# Substitutions in a nanobody against a bacterial ASCH domain-containing protein

The target was a bacterial ASCH domain-containing protein: MTDIAERWWQALRRDRPDLALPEQYDLWYFGDSEDLARELLELVLAGTKTATAGLVWGADEAGTPKPGGYSLITDFDGTPRCVLQTMEVRVLPFDRVDAAFAHDEGEDDRSLASWREAHWSYFGRRCAELGREPTLDMPVFCERFRLVYPQPRG

The starting binder was a nanobody (VHH): QVKLQESGGGLVQPGESLTLSCAVSVRLSSFASVGWYRQAPGKQREMVASITNSGRTNYLDSVKGRFTVSRDNTKNTVKLQMNSLKPEDTAIYYCNAAQNSRYFDIDYWGQGTQVTVSS

The predicted pose of the binder on its target:
């Protein structure tokens, strides 16, 4: 947790007590590159992206998403940009993620086919780091969230 | 395959300087932060210095003002200038490159380079 993120969080708690933000939050950015983090963040700010997915393999205990938990989302450089609250978490085999979730993830044309192609590639990069091969039944965190701050634009 | 290779370690006298260098096999902009950790025998590995993609730095309190971290995106290298070295700076120094994932932190490590400051 960086000093910049903590100061930002505490300032927001002081300035917006109505949000009832807790002391504890997760600090992260979307994707695995500067371009991807920027693109996915803009989708969240636009209200198009209300879900995110991650590979269960290699996840640590602190990284296990919890319903009701709060996240401070940064850009790739660590500058705070928004606050999300996790609303729902499911763990599904990759091939059981459905079209409704793909649509809520809001990426590309929002279709399941596009979601499968993109996430096979994305999770494949993580699998390579873990020394594993991706499989259709690899477990995936399927997380839905709401944008808490700034207020959604659409 | 991300590879990090340190160089520049050695044996020095108190008060002397060393420059550590880390060659990174991919673009430095692939990581949210790069930097240096150290581990003395029997101690936990600790962050010494880090630098973000935008150039923002963070330092261990005991090295502030003596150590300077820098990056060269053209050469894909990270450097640690260590001035006014003290015996307590003796450790293996590791280059680190990091990303923050929703579900796990990813850290890539070099093999380490020994810095020894005589007592």

Residues are numbered sequentially along each chain, without an antibody numbering scheme. All structures and effects on binding described here were computed, and none was measured.

The site combined acidic residues with exposed aromatic ones. In the binder's CDR2 loop, Thr52, Asn53, Ser54 and Arg56 gathered around target Asp77. In CDR3, Asn100 lay against target Tyr29, and Arg102 formed salt bridges with target Asp26 and Glu143. Binder Tyr103 nestled among target Ala53, Gly54, Pro65 and Phe141, while binder Phe104, Ile106 and Tyr108 reached the target helix bearing Arg126 and Glu129.

## Ser54 to aspartate, Tyr103 to valine, Phe104 to alanine

The first step put aspartate in place of Ser54, valine in place of Tyr103 and alanine in place of Phe104, and was predicted to diminish binding sharply. No reliable pose emerged. Aspartate may have repelled target Asp77, the serine's hydrogen-bond partner, and both aromatic rings were gone, but these effects could not be separated. The starting design was kept.

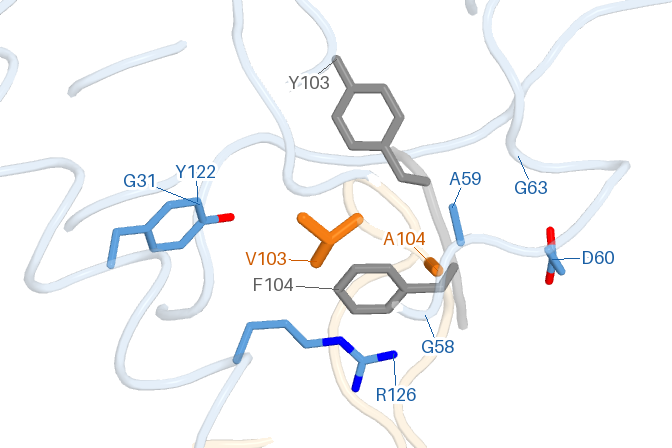
Valine at 103 and alanine at 104, laid onto the earlier pose near target Gly58, Ala59 and Arg126, with old side chains gray, new ones orange and target residues blue. Each close-up shows one of several predicted models, with close polar atoms joined by dashes; some don't hold up in repeat predictions, and the text doesn't count them.

## Thr52 to serine, Gln99 to threonine, Tyr103 to glycine

Serine in place of Thr52, threonine in place of Gln99 and glycine in place of Tyr103 together diminished predicted binding and were dropped. Thr52 had hydrogen-bonded to target Asp77, whereas Gln99 had only grazed the surface. Glycine removed a well-packed ring and probably loosened the loop, although the variant's placement was too uncertain to confirm this.

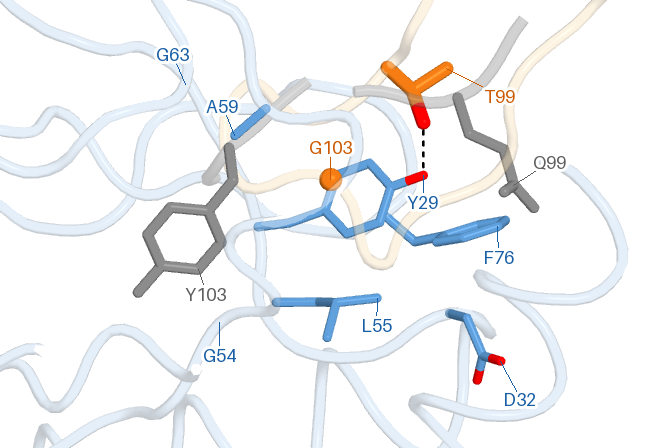
Glycine at 103 and threonine at 99, with target Tyr29, Asp32 and Gly54.

## Ser54 to threonine, Gln99 to glutamate, Phe104 to methionine

With threonine in place of Ser54, glutamate in place of Gln99 and methionine in place of Phe104, binding was expected to diminish, and the starting design stood. The new contacts could not be established. Because Gln99 had lain near target Asp32, charge repulsion was one possible cause.

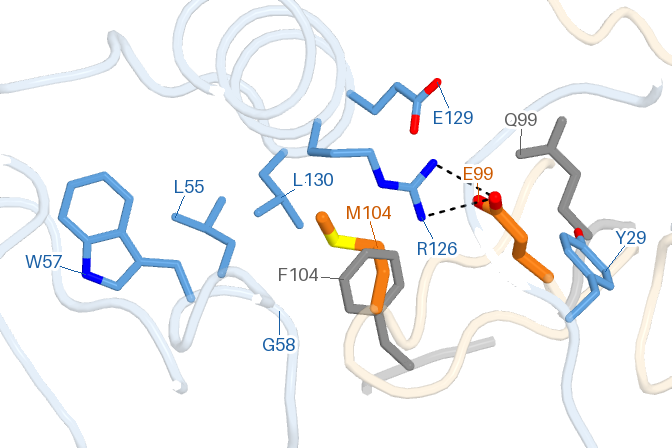
Methionine at 104 and glutamate at 99, with target Tyr29, Trp57 and Arg126.

## Tyr103 to lysine

Lysine in place of Tyr103 was predicted to diminish binding and was not retained. Besides packing its ring, the tyrosine had hydrogen-bonded to target Glu143 and paired its backbone with that of target Asp60. The lysine variant had no dependable pose. A positive charge might seem suited to an acidic site, but this flexible, charged chain probably fitted the largely nonpolar surroundings poorly.

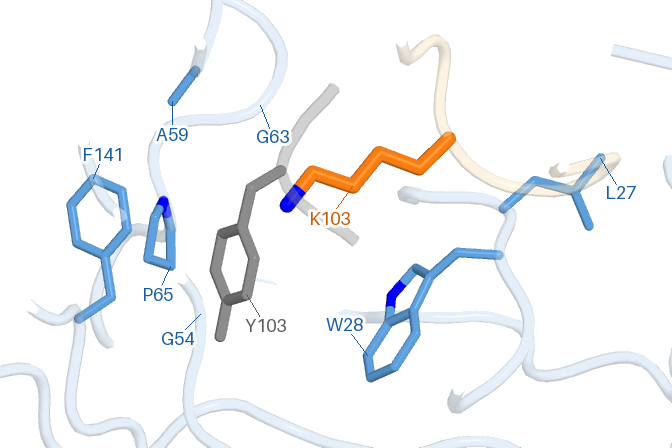
Lysine at 103, laid onto the earlier pose among target Gly54, Pro65 and Phe141.

## Ala32 to isoleucine

Computed binding also diminished with isoleucine in place of Ala32, so alanine stayed. Its methyl group had rested against target Tyr29. The variant could not be placed with confidence, but a larger, branched side chain may have crowded that ring.

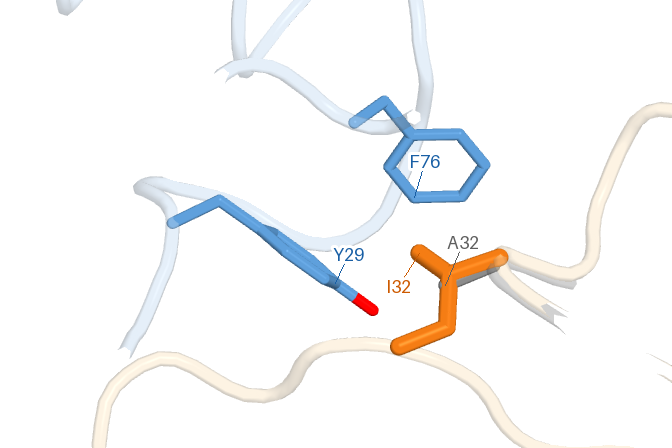
Isoleucine at 32, laid onto the earlier pose beside target Tyr29 and Phe76.

## Phe104 to methionine

Methionine in place of Phe104, now alone, left predicted binding about the same and was not adopted. The ring had lain against target Gly58, Ala59 and Arg126, whereas methionine only brushed that region. Close aromatic packing thus seemed dispensable here, and the loss in the third step more likely involved position 54 or 99.

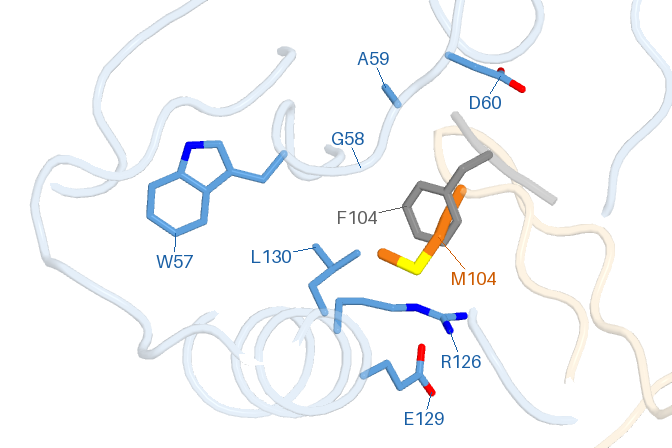
Methionine at 104, with target Gly58, Ala59 and Arg126.

## Ser30 to arginine, Ser101 to threonine, Ile106 to aspartate

Arginine in place of Ser30, threonine in place of Ser101 and aspartate in place of Ile106 were predicted to boost binding, giving a new best design so far.

Both serines had scarcely reached the target. Arg30 now formed a salt bridge with target Glu129, and Thr101, with its extra methyl group, leaned on target Tyr29. Asp106 turned a packing contact with target Arg126 into a salt bridge. Binder Asn100 and Asp105 also gained backbone hydrogen bonds, to target Tyr29 and Asp60 respectively.

There were apparent costs: binder Tyr108 lost its hydrogen bond to target Glu129, and binder Asp105 and Asp106 lay near like charges. Pairing with both charges on the helix plausibly outweighed these, although no substitution was tested alone.

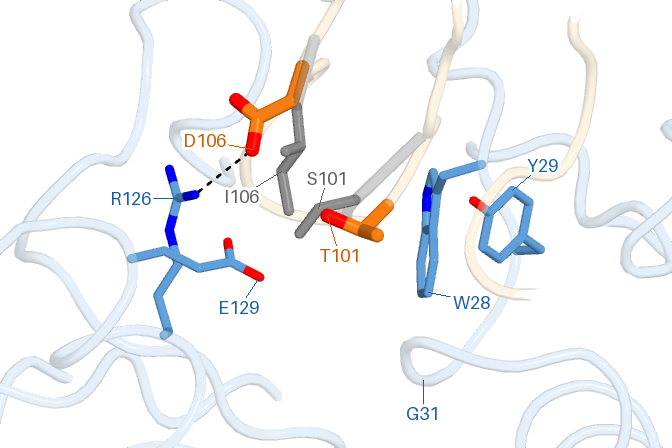
Aspartate at 106 and threonine at 101, with target Tyr29, Arg126 and Glu129.

## Arg30 to isoleucine, Phe31 to tryptophan, Tyr108 to asparagine

This step put isoleucine in place of Arg30, tryptophan in place of Phe31 and asparagine in place of Tyr108. Modelled binding was essentially unchanged, and the best design so far stood. The salt bridge to target Glu129 gave way to a backbone hydrogen bond from Ile30 to target Thr2. Trp31 merely skimmed that threonine, and Asn108 made no lasting contact. Since the binder took a different pose, the tie said little about the salt bridge's worth.

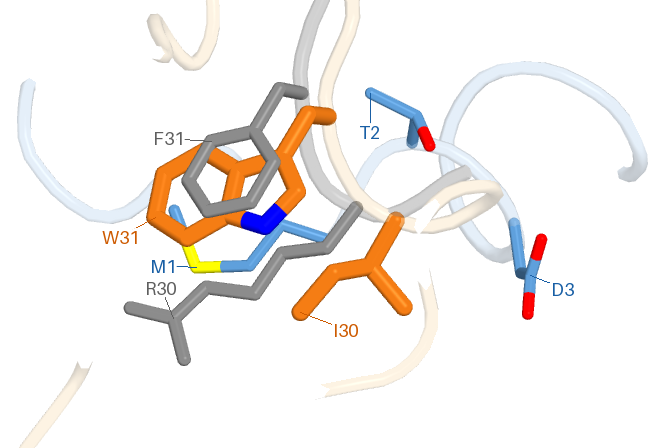
Isoleucine at 30 and tryptophan at 31 near target Met1, Thr2 and Asp3, with the old binder laid onto the new pose.

## Phe104 to arginine

Arginine in place of Phe104 was predicted to diminish binding greatly and was discarded. The ring had rested on target Arg126, and the variant yielded no trustworthy pose. Since neutral methionine had been tolerated earlier, repulsion between the arginines was a likelier cause than loss of the ring.

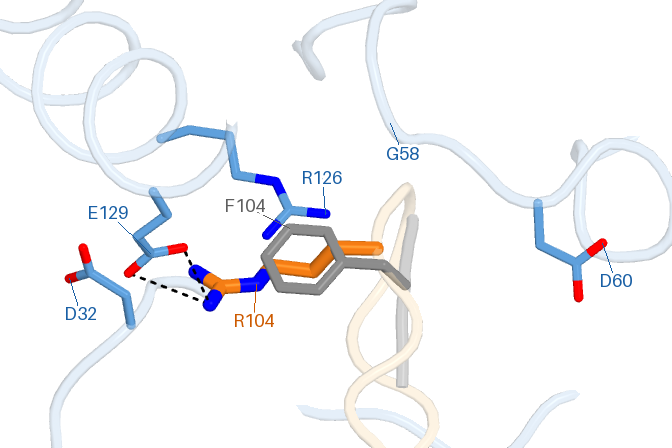
Arginine at 104, with target Asp60, Arg126 and Glu129.

## Asn53 to phenylalanine

Phenylalanine in place of Asn53 boosted predicted binding and joined the best design so far. Asparagine had hydrogen-bonded to target Glu34. The ring lay against that glutamate instead, while the contact with target Phe76 and the backbone hydrogen bond to target Asp77 persisted. Covering more surface beside an aromatic residue was probably worth more than a polar bond for which water could compete.

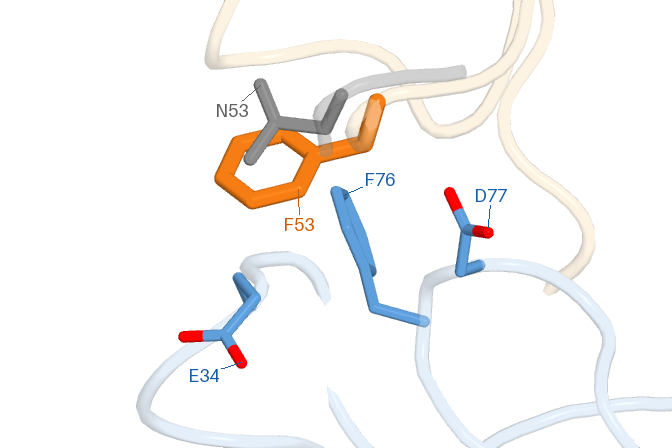
Phenylalanine at 53, with target Glu34, Phe76 and Asp77.

## Phe53 to alanine

With alanine in place of Phe53, expected binding diminished, so phenylalanine was kept. Alanine still touched target Phe76 but lost the packing against target Glu34 and the backbone hydrogen bond to target Asp77. This suggested that the ring itself had contributed, beyond any benefit of removing asparagine.

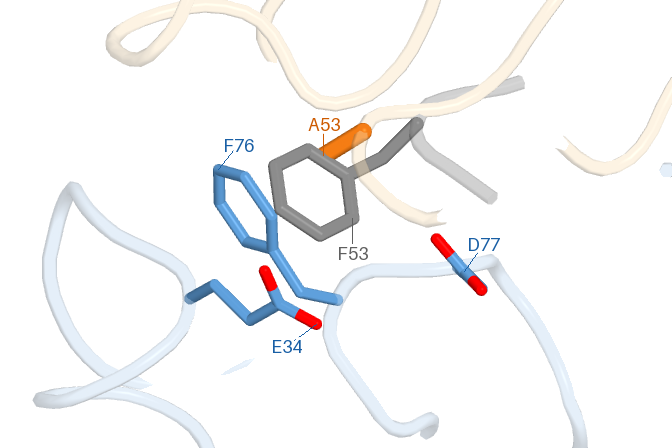
Alanine at 53, with target Glu34, Phe76 and Asp77.

## Ser54 to glutamine, Asn100 to arginine, Tyr103 to asparagine

Glutamine in place of Ser54, arginine in place of Asn100 and asparagine in place of Tyr103 were predicted to boost binding, and all were carried forward.

The pose shifted. Where Ser54 had hydrogen-bonded to target Asp77, Gln54 bonded to target Glu6. Arg100 kept the backbone pairing with target Tyr29, lay along target Trp28 and Ala62, and added a salt bridge to target Asp60. Asn103 gave up the tyrosine's ring contacts and its bond to target Glu143, but preserved the backbone pairing with target Asp60. It also touched target Ala59 and hydrogen-bonded to the backbone of target Gly63.

Elsewhere, binder Arg30 left target Glu129 for Phe76 and Asp77, and binder Ser29 bonded to that aspartate's backbone. Binder Ala32 and Thr52 lost their contacts with target Tyr29 and Asp77. Tyrosine was therefore replaceable in this combination, though the gain could not be assigned to any one substitution.

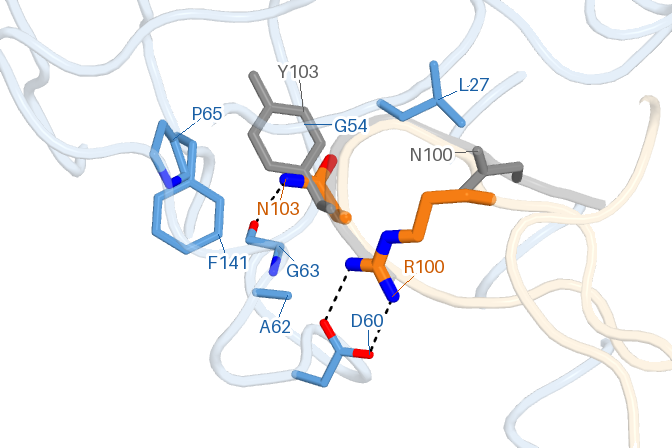
Asparagine at 103 and arginine at 100, with target Asp60, Ala62 and Gly63.

## Gln99 to methionine, Thr101 to isoleucine, Arg102 to tryptophan

Methionine in place of Gln99, isoleucine in place of Thr101 and tryptophan in place of Arg102 severely diminished computed binding and were rejected. No convincing pose was found. Gln99 had by now hydrogen-bonded to the backbone of target Phe76, and both it and Thr101 had touched target Tyr29. Tryptophan could not reproduce the salt bridges to target Asp26 and Glu143, a plausible cause that this step did not isolate.

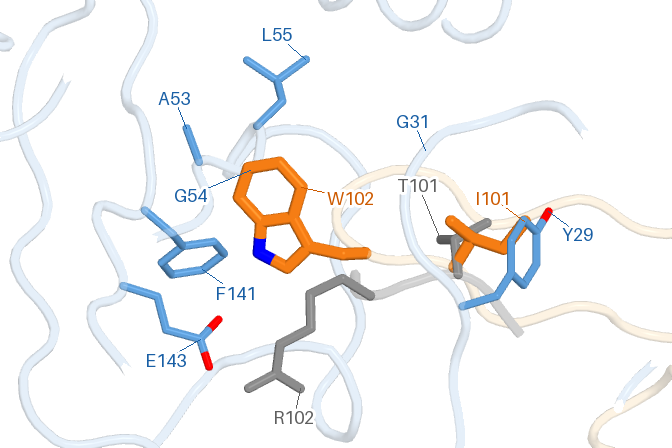
Tryptophan at 102 and isoleucine at 101, laid onto the earlier pose near target Tyr29, Phe141 and Glu143.

## Ser29 to glutamate, Gln54 to aspartate, Phe104 to tryptophan

Glutamate in place of Ser29, aspartate in place of Gln54 and tryptophan in place of Phe104 were predicted to diminish binding, leaving the best design so far unchanged. Glu29 touched target Ile4 but lacked the serine's hydrogen bond to target Asp77. Asp54 set a like charge beside target Glu6, where glutamine had formed a hydrogen bond. Trp104 still lay on target Arg126, so suspicion fell mainly on the new acids.

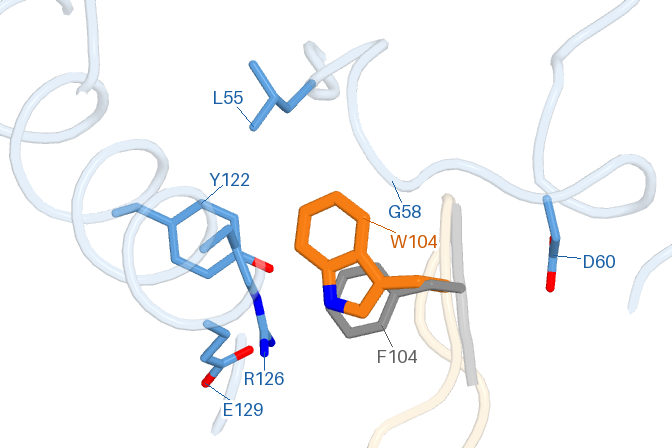
Tryptophan at 104, with target Gly58, Tyr122 and Arg126.

## Thr101 to aspartate

Aspartate in place of Thr101 diminished modelled binding steeply, and threonine remained. It had rested against target Tyr29, whereas the variant's position was unresolved. A carboxylate there would probably have had to shed water against an aromatic ring, on an already acidic surface.

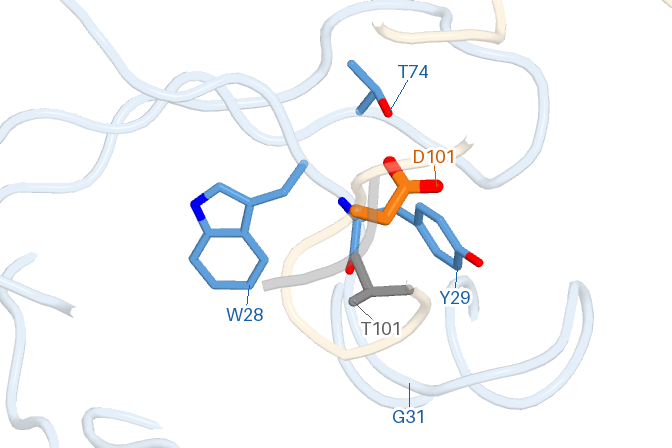
Aspartate at 101, laid onto the earlier pose beside target Trp28, Tyr29 and Gly31.

## The resulting design

The best design overall had this sequence: QVKLQESGGGLVQPGESLTLSCAVSVRLSRFASVGWYRQAPGKQREMVASITFQGRTNYLDSVKGRFTVSRDNTKNTVKLQMNSLKPEDTAIYYCNAAQRTRNFDDDYWGQGTQVTVSS

It carried the new residues Arg30, Phe53, Gln54, Arg100, Thr101, Asn103 and Asp106, and was predicted to bind far better than the start, through a confidently modelled interface. Some contacts had changed since their introduction. Phe53 now lay against target Asp3, Ala5, Glu6, Tyr25 and Leu27, and Asp106 was no longer among the main contacts. Binder Arg71, in the framework, formed a salt bridge with target Asp3.

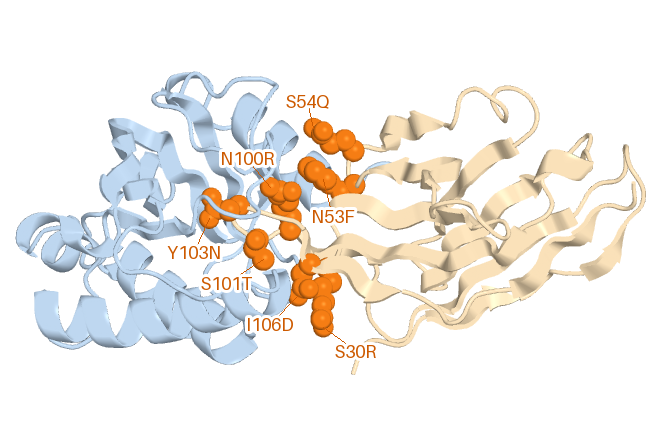
The final complex, with the target pale blue, the binder pale orange and side chains that differ from the start as orange spheres.

## What this target wants from a binder

The predictions favored a CDR3 that paired its backbone with target Tyr29 and Asp60 and offered arginines at 100 and 102 to target Asp60, Asp26 and Glu143. Around these, they favored glutamine at 99, a small neutral residue at 101 and a sizeable nonpolar one at 104. Position 103 accommodated tyrosine or, alongside Arg100 and Gln54, asparagine. Outside CDR3, they favored an aromatic ring at 53 and neutral hydrogen-bonding side chains at 29 and 54, with Arg30 lying against target Phe76 and Asp77.

The predictions argued against isoleucine at binder position 32 in the starting pose, aspartate at 101, lysine at 103 and arginine at 104. Combined substitutions also cast doubt on acids at 29, 54 and 99, valine or glycine at 103, and removal of Arg102. Even on this acidic target, positive charge appeared to help only where it could reach a suitable partner.